# Reshaping a minibinder for CheW

The target is the chemotaxis protein CheW from Clostridia, an adaptor that links chemoreceptors to the kinase CheA.

Target sequence: MDTMQLVIFRLDDQEYGVNIFNVNEIVPYALPTKIPNLPVYIEGVLNLRGSVIPVINLRKKFNLEDSAVNDRTRIIVSNNEGKTAGFVVDEASEVLTIDKDSIEQVSDVVSNISRRYIEGIGKKEGGEMFILLNIKELYSE

Starting binder, 80 residues: GMTRKERLKEVLEIALPFLEEYASEENYLPKLLAKELKKILENPESTEEEFKNFAEVLYYHRPFGNEEAYEMLKEVLEEQ

Here is the predicted structure of the unmutated complex.
Amino acid sequence: MDTMQLVIFRLDDQEYGVNIFNVNEIVPYALPTKIPNLPVYIEGVLNLRGSVIPVINLRKKFNLEDSAVNDRTRIIVSNNEGKTAGFVVDEASEVLTIDKDSIEQVSDVVSNISRRYIEGIGKKEGGEMFILLNIKELYSE
Amino acid sequence: GMTRKERLKEVLEIALPFLEEYASEENYLPKLLAKELKKILENPESTEEEFKNFAEVLYYHRPFGNEEAYEMLKEVLEEQ
Repeated sequence: MDTMQLVIFRLDDQEYGVNIFNVNEIVPYALPTKIPNLPVYIEGVLNLRGSVIPVINLRKKFNLEDSAVNDRTRIIVSNNEGKTAGFVVDEASEVLTIDKDSIEQVSDVVSNISRRYIEGIGKKEGGEMFILLNIKELYSE
Repeated sequence: GMTRKERLKEVLEIALPFLEEYASEENYLPKLLAKELKKILENPESTEEEFKNFAEVLYYHRPFGNEEAYEMLKEVLEEQ
């Protein structure tokens, strides 16, 4: 059995997974500094211990409605090919070990988000499903 | 002697309390890692590959501060 570890997070009622090797840390939400002329899905920038990183609004990338920030709101600080960015999520719920072979490829099953962001569909032991994200696509327009 | 699976499990059991020590509200990831590691260690059906993959996550991600633990992780990962 070949396994991998994912960080599971939530937007609204939907769970998503990202490969743990693309996650540097998970921090409490902090209001990003707005920078003029950035794409609308970039909320702004944060200074994380001397490093300035862009904060990506996944709700906007996924064409979801905005949500109020609360004490569960987190920023997942990710890395991709030497680039660091933060992703605002409603909750970061667990690290999950999953069998790579249990991830189903999906060509015709459509959520509200673009297929380009979807690596596959996974299922937890209790039967709950999650969307495994293609992290590279989250960094591009 | 001990199997590689047993050595991996032993090193992960040693690493767990350091992971728990570094769990905080300022960085939530070590808390989530510790919770999943406990689950894997307590599950009698856990495989050598699951232990190896978790050890790789800890060694390369470095979610806690303890160089001796990372040397132990490195040693068991380099075994055949």

The site consists mostly of strands. It includes the target's N24 to P28, A92 to T97, and T3 and Q5 near the amino terminus, together with a hydrophobic pair, I20 and F21, in a helix. The binder meets it with helices 2 and 3 and the loop before helix 2.

All structures and binding outcomes here are computed predictions, with no experiment behind them. Each design modifies the best one so far, called the current lead, and replacements are always in the binder.

## Design 1

This design replaces N with Y at position 27, Y with L at 28, L with W at 29 and E with M at 49. The first three original residues grip the target's strand at E25 and I26, while binder E49 lies near the like-charged target D2. Is the variant predicted to bind more strongly?

No, it appears to bind far more weakly, and no reliable placement emerges. Disturbing three consecutive strand contacts is a plausible cause, though no single replacement can be blamed.

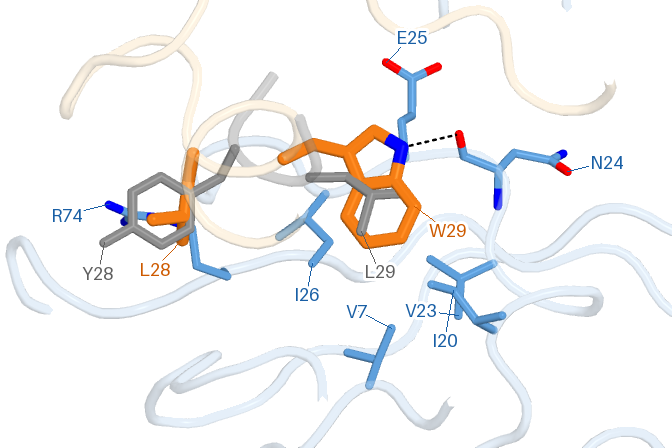
L to W at position 29 and Y to L at 28 near target I20, E25 and I26, with old side chains gray, new ones orange and target residues blue. The close-ups each come from a single predicted structure, whose polar contacts are dashed; the text goes by what most predictions agree on, which may be fewer bonds.

## Design 2

Binder L33, in helix 2, rests against target I20 and V95. Does predicted binding get worse or better with L to M at position 33?

Better, most likely, and this becomes the current lead. M33 keeps only the contact with target I20, and binder I40 eases away from target T97. However, binder L29 gains target E25, binder Y60 reaches target F21, and binder H61 adds a hydrogen bond to the backbone of target I20. Flexible, unbranched methionine may let the surrounding residues settle more closely.

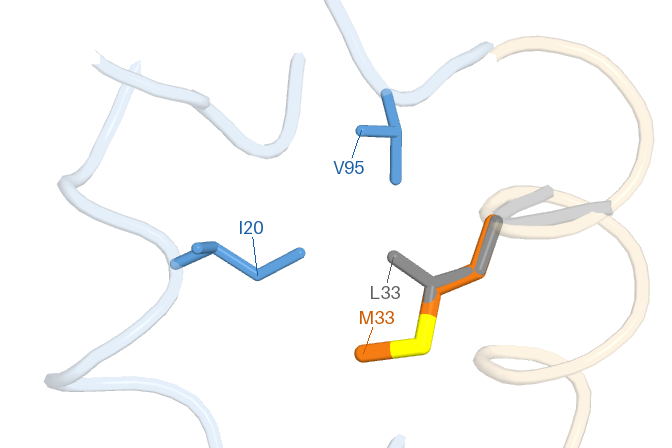
L to M at position 33 beside target I20 and V95.

## Design 3

The replacements are L to N at position 29, E to M at 36, F to L at 54 and H to N at 61. Binder L29 touches target I20, E25 and I26, and binder F54 touches target Q5. Binder E36 and H61 both hydrogen-bond to the target's backbone. Is this variant predicted to be a poorer binder than the current lead?

Yes, a far poorer one, with no dependable bound arrangement. Losing hydrophobic packing and altering polar anchors together probably removes too much support.

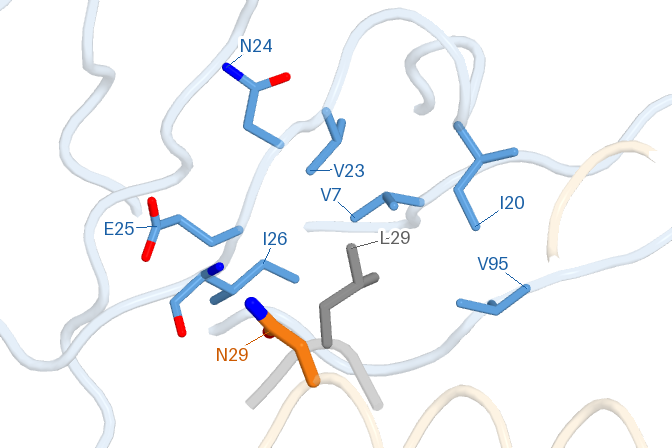
L to N at position 29, overlaid on the earlier design's pose, near target I20, E25 and I26.

## Design 4

Here the changes are E to L at position 26, N to H at 27, L to Q at 32 and I to L at 40. Binder N27 hydrogen-bonds to the backbone of target I26, binder L32 lies along target A92 to V95, and the other two only graze the site. Does this set strengthen or weaken the modelled complex?

It weakens it greatly. Positions 26, 27 and 40 make no lasting contact, and binder Q32 covers only target E94 and V95. Binder Y28 trades its backbone pairing with target I26 for a hydrogen bond to target A92, which suggests that the binder's hold on the strand slips.

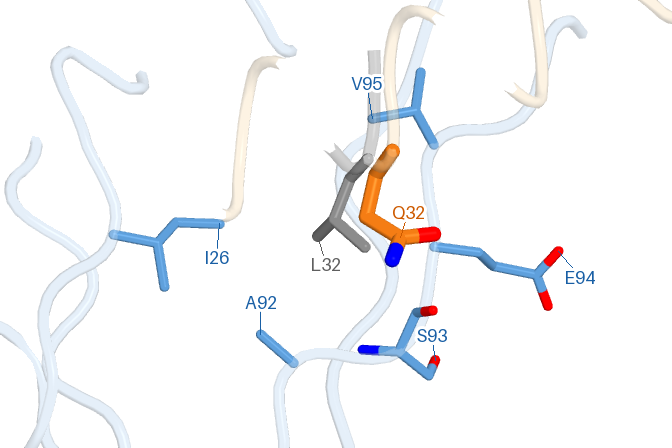
L to Q at position 32 beside target A92 to V95.

## Design 5

Binder Y28 forms a backbone-to-backbone hydrogen bond with target I26 and touches target I26, V27, P28 and R74. If we introduce Y to P at position 28, does predicted binding go down?

Yes, it drops. Proline still touches target I26, but the hydrogen bond and the other contacts disappear. It has no amide hydrogen and restricts the backbone, so it probably suits this pairing poorly.

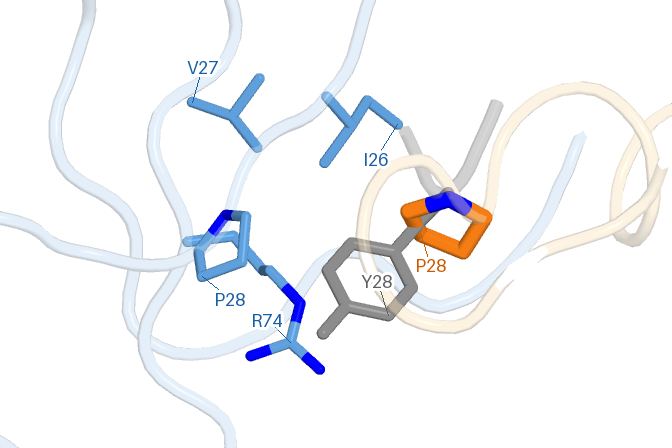
Y to P at position 28 near target I26, V27, P28 and R74.

## Design 6

This design combines N to F at position 27, M to I at 33, E to Q at 36 and I to V at 40. In that order, the old residues contact the target at E25 and I26, at I20, at V95 to T97, and faintly at T97. What should we expect this to do to binding strength?

Probably weaken it a great deal. Binder F27 finds no steady partner, and binder Q36 keeps a hydrogen bond to the side chain of target T97 but loses the one to its backbone. Binder Y28 also loses its pairing with target I26. A new salt bridge from binder E25 to target R74 apparently cannot compensate.

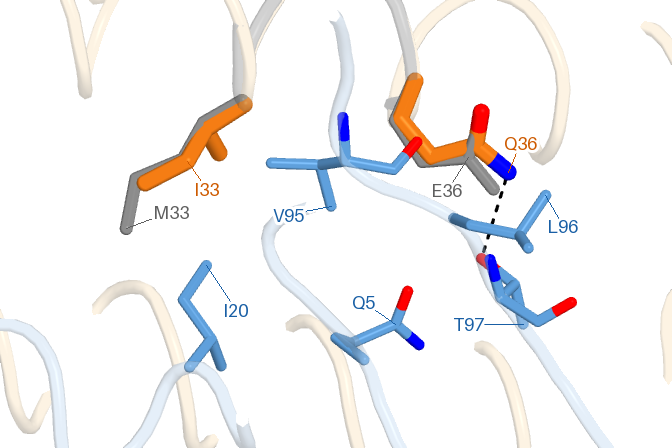
E to Q at position 36 and M to I at 33 near target I20, V95 and T97.

## Design 7

Binder E36, in helix 2, lies against target V95 and L96 and hydrogen-bonds to both the backbone and side chain of target T97. Is the variant with E to I at position 36 predicted to bind more strongly?

No, it appears to bind much more weakly. Isoleucine touches only target V95, and binder E50 loses target T3. The missing hydrogen bonds probably matter, and a beta-branched side chain may also fit this helical position badly.

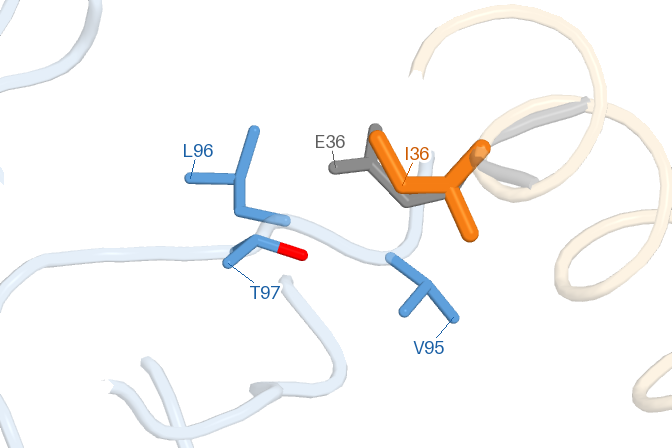
E to I at position 36 beside target V95, L96 and T97.

## Design 8

Binder L29, early in helix 2, nestles among target I20, E25 and I26. Does predicted binding get worse or better with L to N at position 29 alone?

Much worse, most likely, and the binder can no longer be placed with confidence. A polar amide probably fits poorly between two isoleucines. This replacement could by itself account for the result of design 3, although its companions there may also do harm.

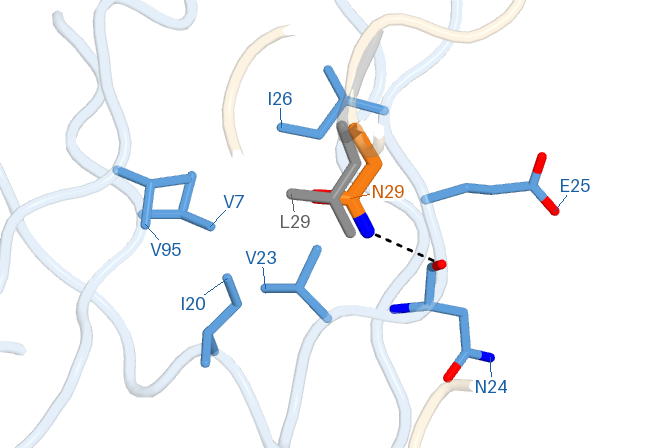
L to N at position 29 among target V7, I20, V23 and I26.

## Design 9

The replacements are E to L at position 36, E to N at 50, N to D at 53 and E to Y at 56. Binder E36 hydrogen-bonds to target T97 and binder N53 to target T3. Binder E50 touches both threonines, while binder E56 brushes target F21. Is this a poorer predicted binder than the current lead?

No, it is about equivalent, and it is not carried forward. Binder L36 keeps target V95 and L96 but loses the hydrogen bonds, and binder N50 disengages. Binder D53 still bonds to target T3, and binder Y56 leans on target F21. Gains may offset losses, or leucine may suit position 36 better than isoleucine does.

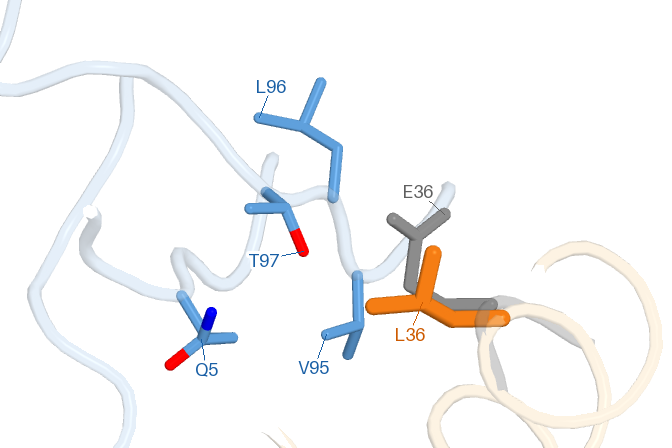
E to L at position 36 near target Q5, V95, L96 and T97.

## Design 10

Binder E25 sits in the loop and only skims target P28. Does E to N at position 25 strengthen or weaken the modelled complex?

It does neither, so the current lead stays. Asparagine makes the same marginal contact, suggesting that this side chain contributes little to the interface.

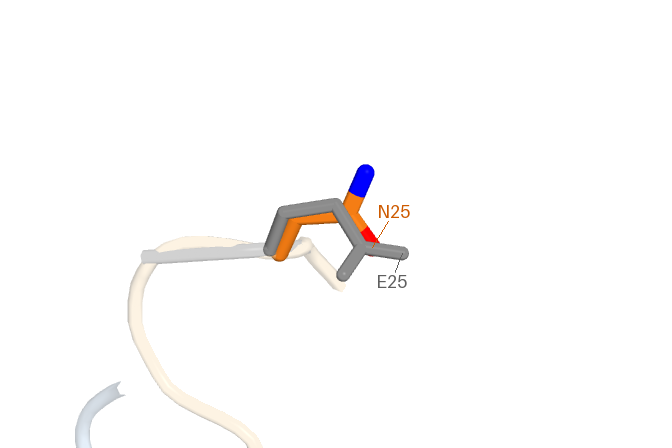
E to N at position 25, with no target residue close enough to draw.

## Design 11

This design takes Y to E at position 28, E to I at 36, E to R at 50 and F to Y at 54. Respectively, the old residues meet the target at I26 to P28 plus R74, at V95 to T97, at T3 and T97, and at Q5. With these replacements, does predicted binding go down?

Yes, it drops sharply, leaving no trustworthy model of the complex. Isoleucine at position 36 is damaging alone in design 7, so the effects of the other three remain unresolved.

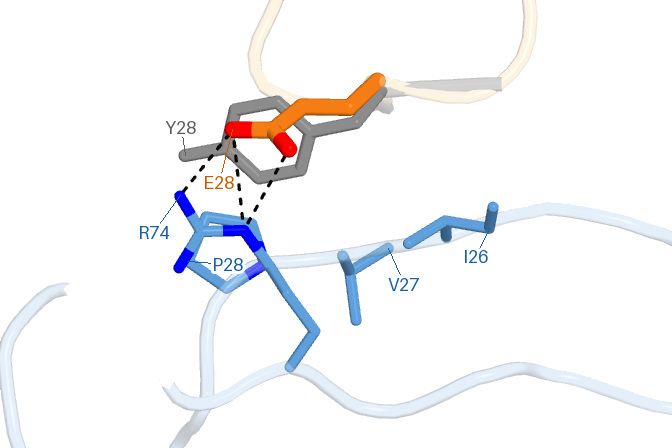
Y to E at position 28 near target I26, P28 and R74.

## Design 12

Binder Y28 pairs with the backbone of target I26 and reaches across to target R74. What would we expect Y to R at position 28 to do to binding strength, if anything?

Probably nothing, and the current lead is retained. Arginine keeps the backbone hydrogen bond and touches target I26 and R74, despite bringing two positive charges together. Set beside proline, this suggests that the backbone pairing matters more than the aromatic ring.

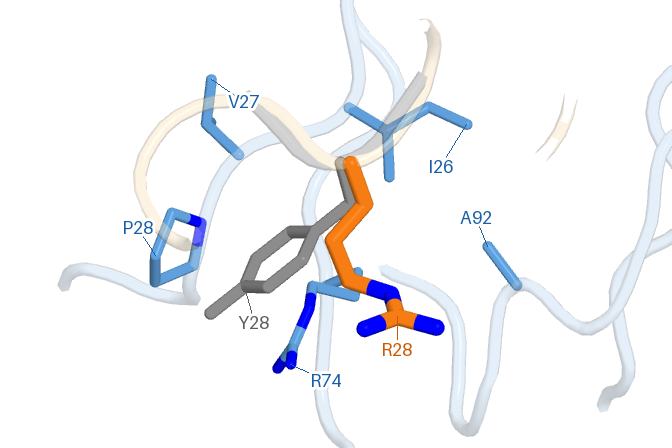
Y to R at position 28 near target I26, R74 and A92.

## Design 13

Binder H61, in helix 3, touches target I20 and hydrogen-bonds to the backbones of target I20 and V23. Is the variant with H to I at position 61 predicted to bind more strongly?

No, it appears to bind more weakly. Isoleucine preserves the packing against target I20, but its side chain cannot form hydrogen bonds. It probably leaves the target's backbone groups without a polar partner.

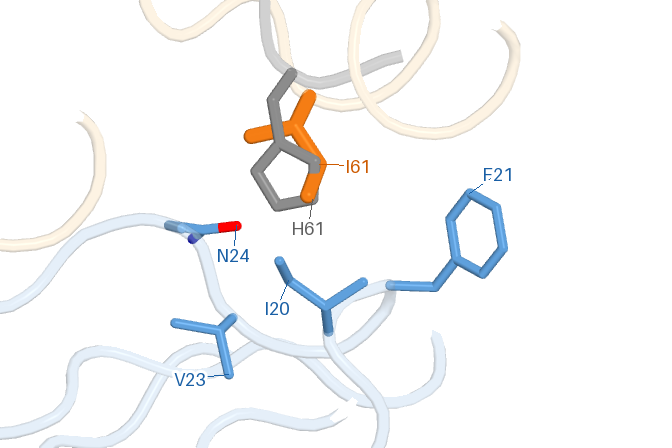
H to I at position 61 beside target I20, F21, V23 and N24.

## Design 14

Binder V57, in helix 3, fits against target Q5, I20 and F21. Does predicted binding get worse or better with V to E at position 57?

Worse, most likely. Glutamate retains only the contact with target I20. Its charge is presumably costly to bury against this largely hydrophobic patch.

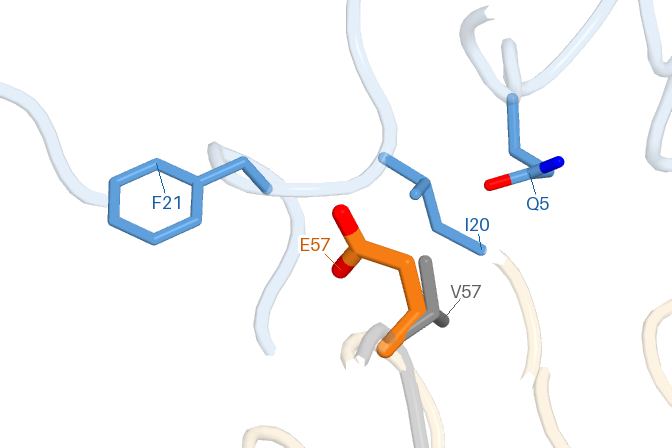
V to E at position 57 near target Q5, I20 and F21.

## Design 15

The replacements are L to F at position 32, F to L at 54, E to R at 56 and H to V at 61. The old residues, in order, cover target A92 to V95, touch target Q5, graze target F21 and hydrogen-bond to target I20 and V23. Is this variant expected to be a poorer binder than the current lead?

Yes, a much poorer one, and its position on the target is uncertain. Valine, like isoleucine, cannot supply histidine's hydrogen bonds, and phenylalanine may crowd the strand, but the contributions cannot be separated.

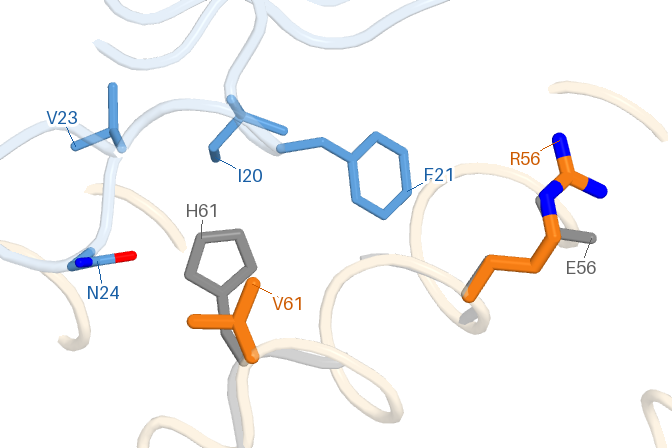
H to V at position 61 and E to R at 56, overlaid on the earlier design's pose, near target I20, F21 and V23.

## Design 16

Binder N53, in helix 3, hydrogen-bonds to the backbone and side chain of target T3. Does N to D at position 53 strengthen or weaken the modelled complex?

It strengthens it, and D53 joins M33 in the current lead. Both hydrogen bonds persist, while binder E50 loosens from target T3 and T97, so the contacts alone do not explain the gain. A carboxylate may accept those bonds more strongly than an amide does. This replacement may also be masking a loss in design 9.

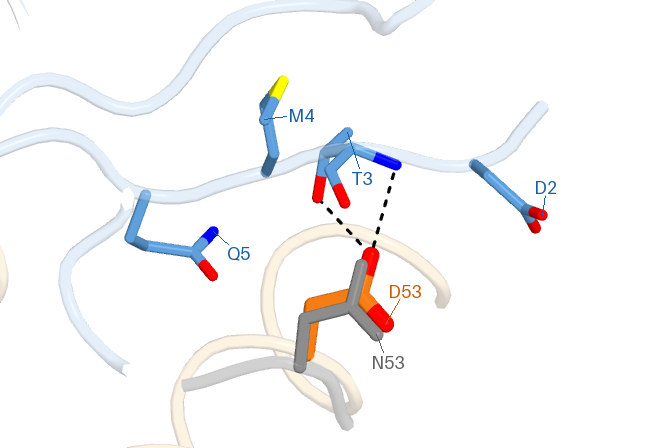
N to D at position 53 beside target D2, T3, M4 and Q5.

## Design 17

This design brings E to D at position 25, E to R at 26, Y to I at 28 and E to I at 50. In the current lead's model, binder Y28 simply rests on target I26. The three glutamates only graze the target, at P28, at I26, and at T3 and T97, respectively. If we introduce all four replacements, does predicted binding go down?

No, it goes up, and all four enter the current lead. Binder I28 makes the backbone hydrogen bond with target I26 and touches target I26 and R74, while binder I50 settles against target T97. Binder D25 and R26 stay peripheral, and binder L32 loses target A92. The isoleucines offer a plausible explanation, but neither is tested alone.

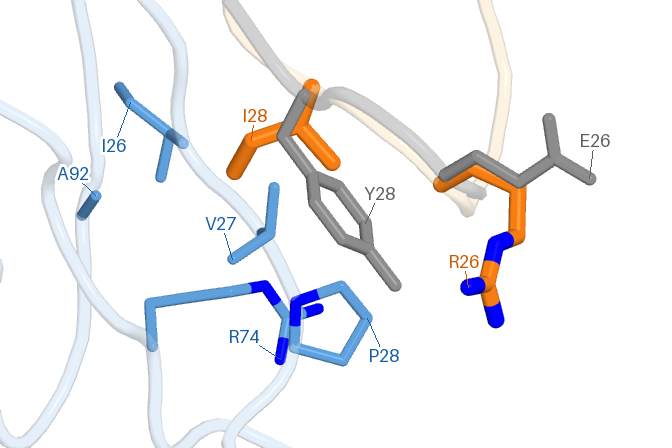
Y to I at position 28 and E to R at 26 near target I26, V27, P28 and R74.

## Design 18

The replacements are L to A at position 29, L to A at 32, F to M at 54 and V to G at 57. Between them, the leucines cover target I20, E25, I26 and S93 to V95. Binder F54 and V57 together cover target Q5, I20 and F21. What should we expect to happen to binding strength?

It probably falls steeply, and no convincing complex emerges. Shrinking three hydrophobic side chains at once likely hollows out the interface, and glycine may also destabilize helix 3.

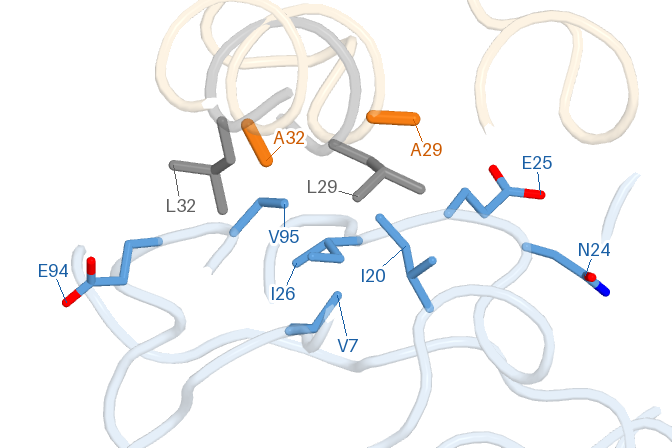
L to A at positions 29 and 32, overlaid on the earlier design's pose, near target I20, I26, E94 and V95.

## What CheW wants from a binder

Design 17 is the best overall, with a confidently modelled interface and far better predicted binding than the start. It carries M33 from design 2, D53 from design 16, and its own D25, R26, I28 and I50.

Final sequence: GMTRKERLKEVLEIALPFLEEYASDRNILPKLMAKELKKILENPESTEEIFKDFAEVLYYHRPFGNEEAYEMLKEVLEEQ

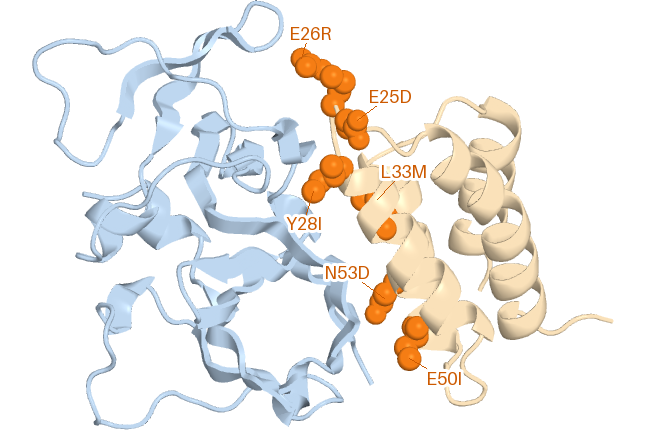
The whole final complex, with the target pale blue, the binder pale orange and side chains that differ from the start as orange spheres.

The predictions favor a hydrophobic centre. Leucine at binder position 29, methionine at 33 and valine at 57 surround target I20, while leucine at 32 lies along target S93 to V95.

Around that centre, they favor hydrogen bonds to the target's backbone: asparagine at position 27 to target I26, glutamate at 36 to target T97, aspartate at 53 to target T3, and histidine at 61 to target I20 and V23. Position 28 can pair with target I26 through its own backbone and accommodates tyrosine, arginine or isoleucine. Isoleucines at 28 and 50 are favored as part of a group, and position 25 appears tolerant.

The predictions argue against proline at position 28, polar replacements such as asparagine at 29 or glutamate at 57, isoleucine in place of the hydrogen-bonding residues at 36 or 61, and shrinking several central side chains together.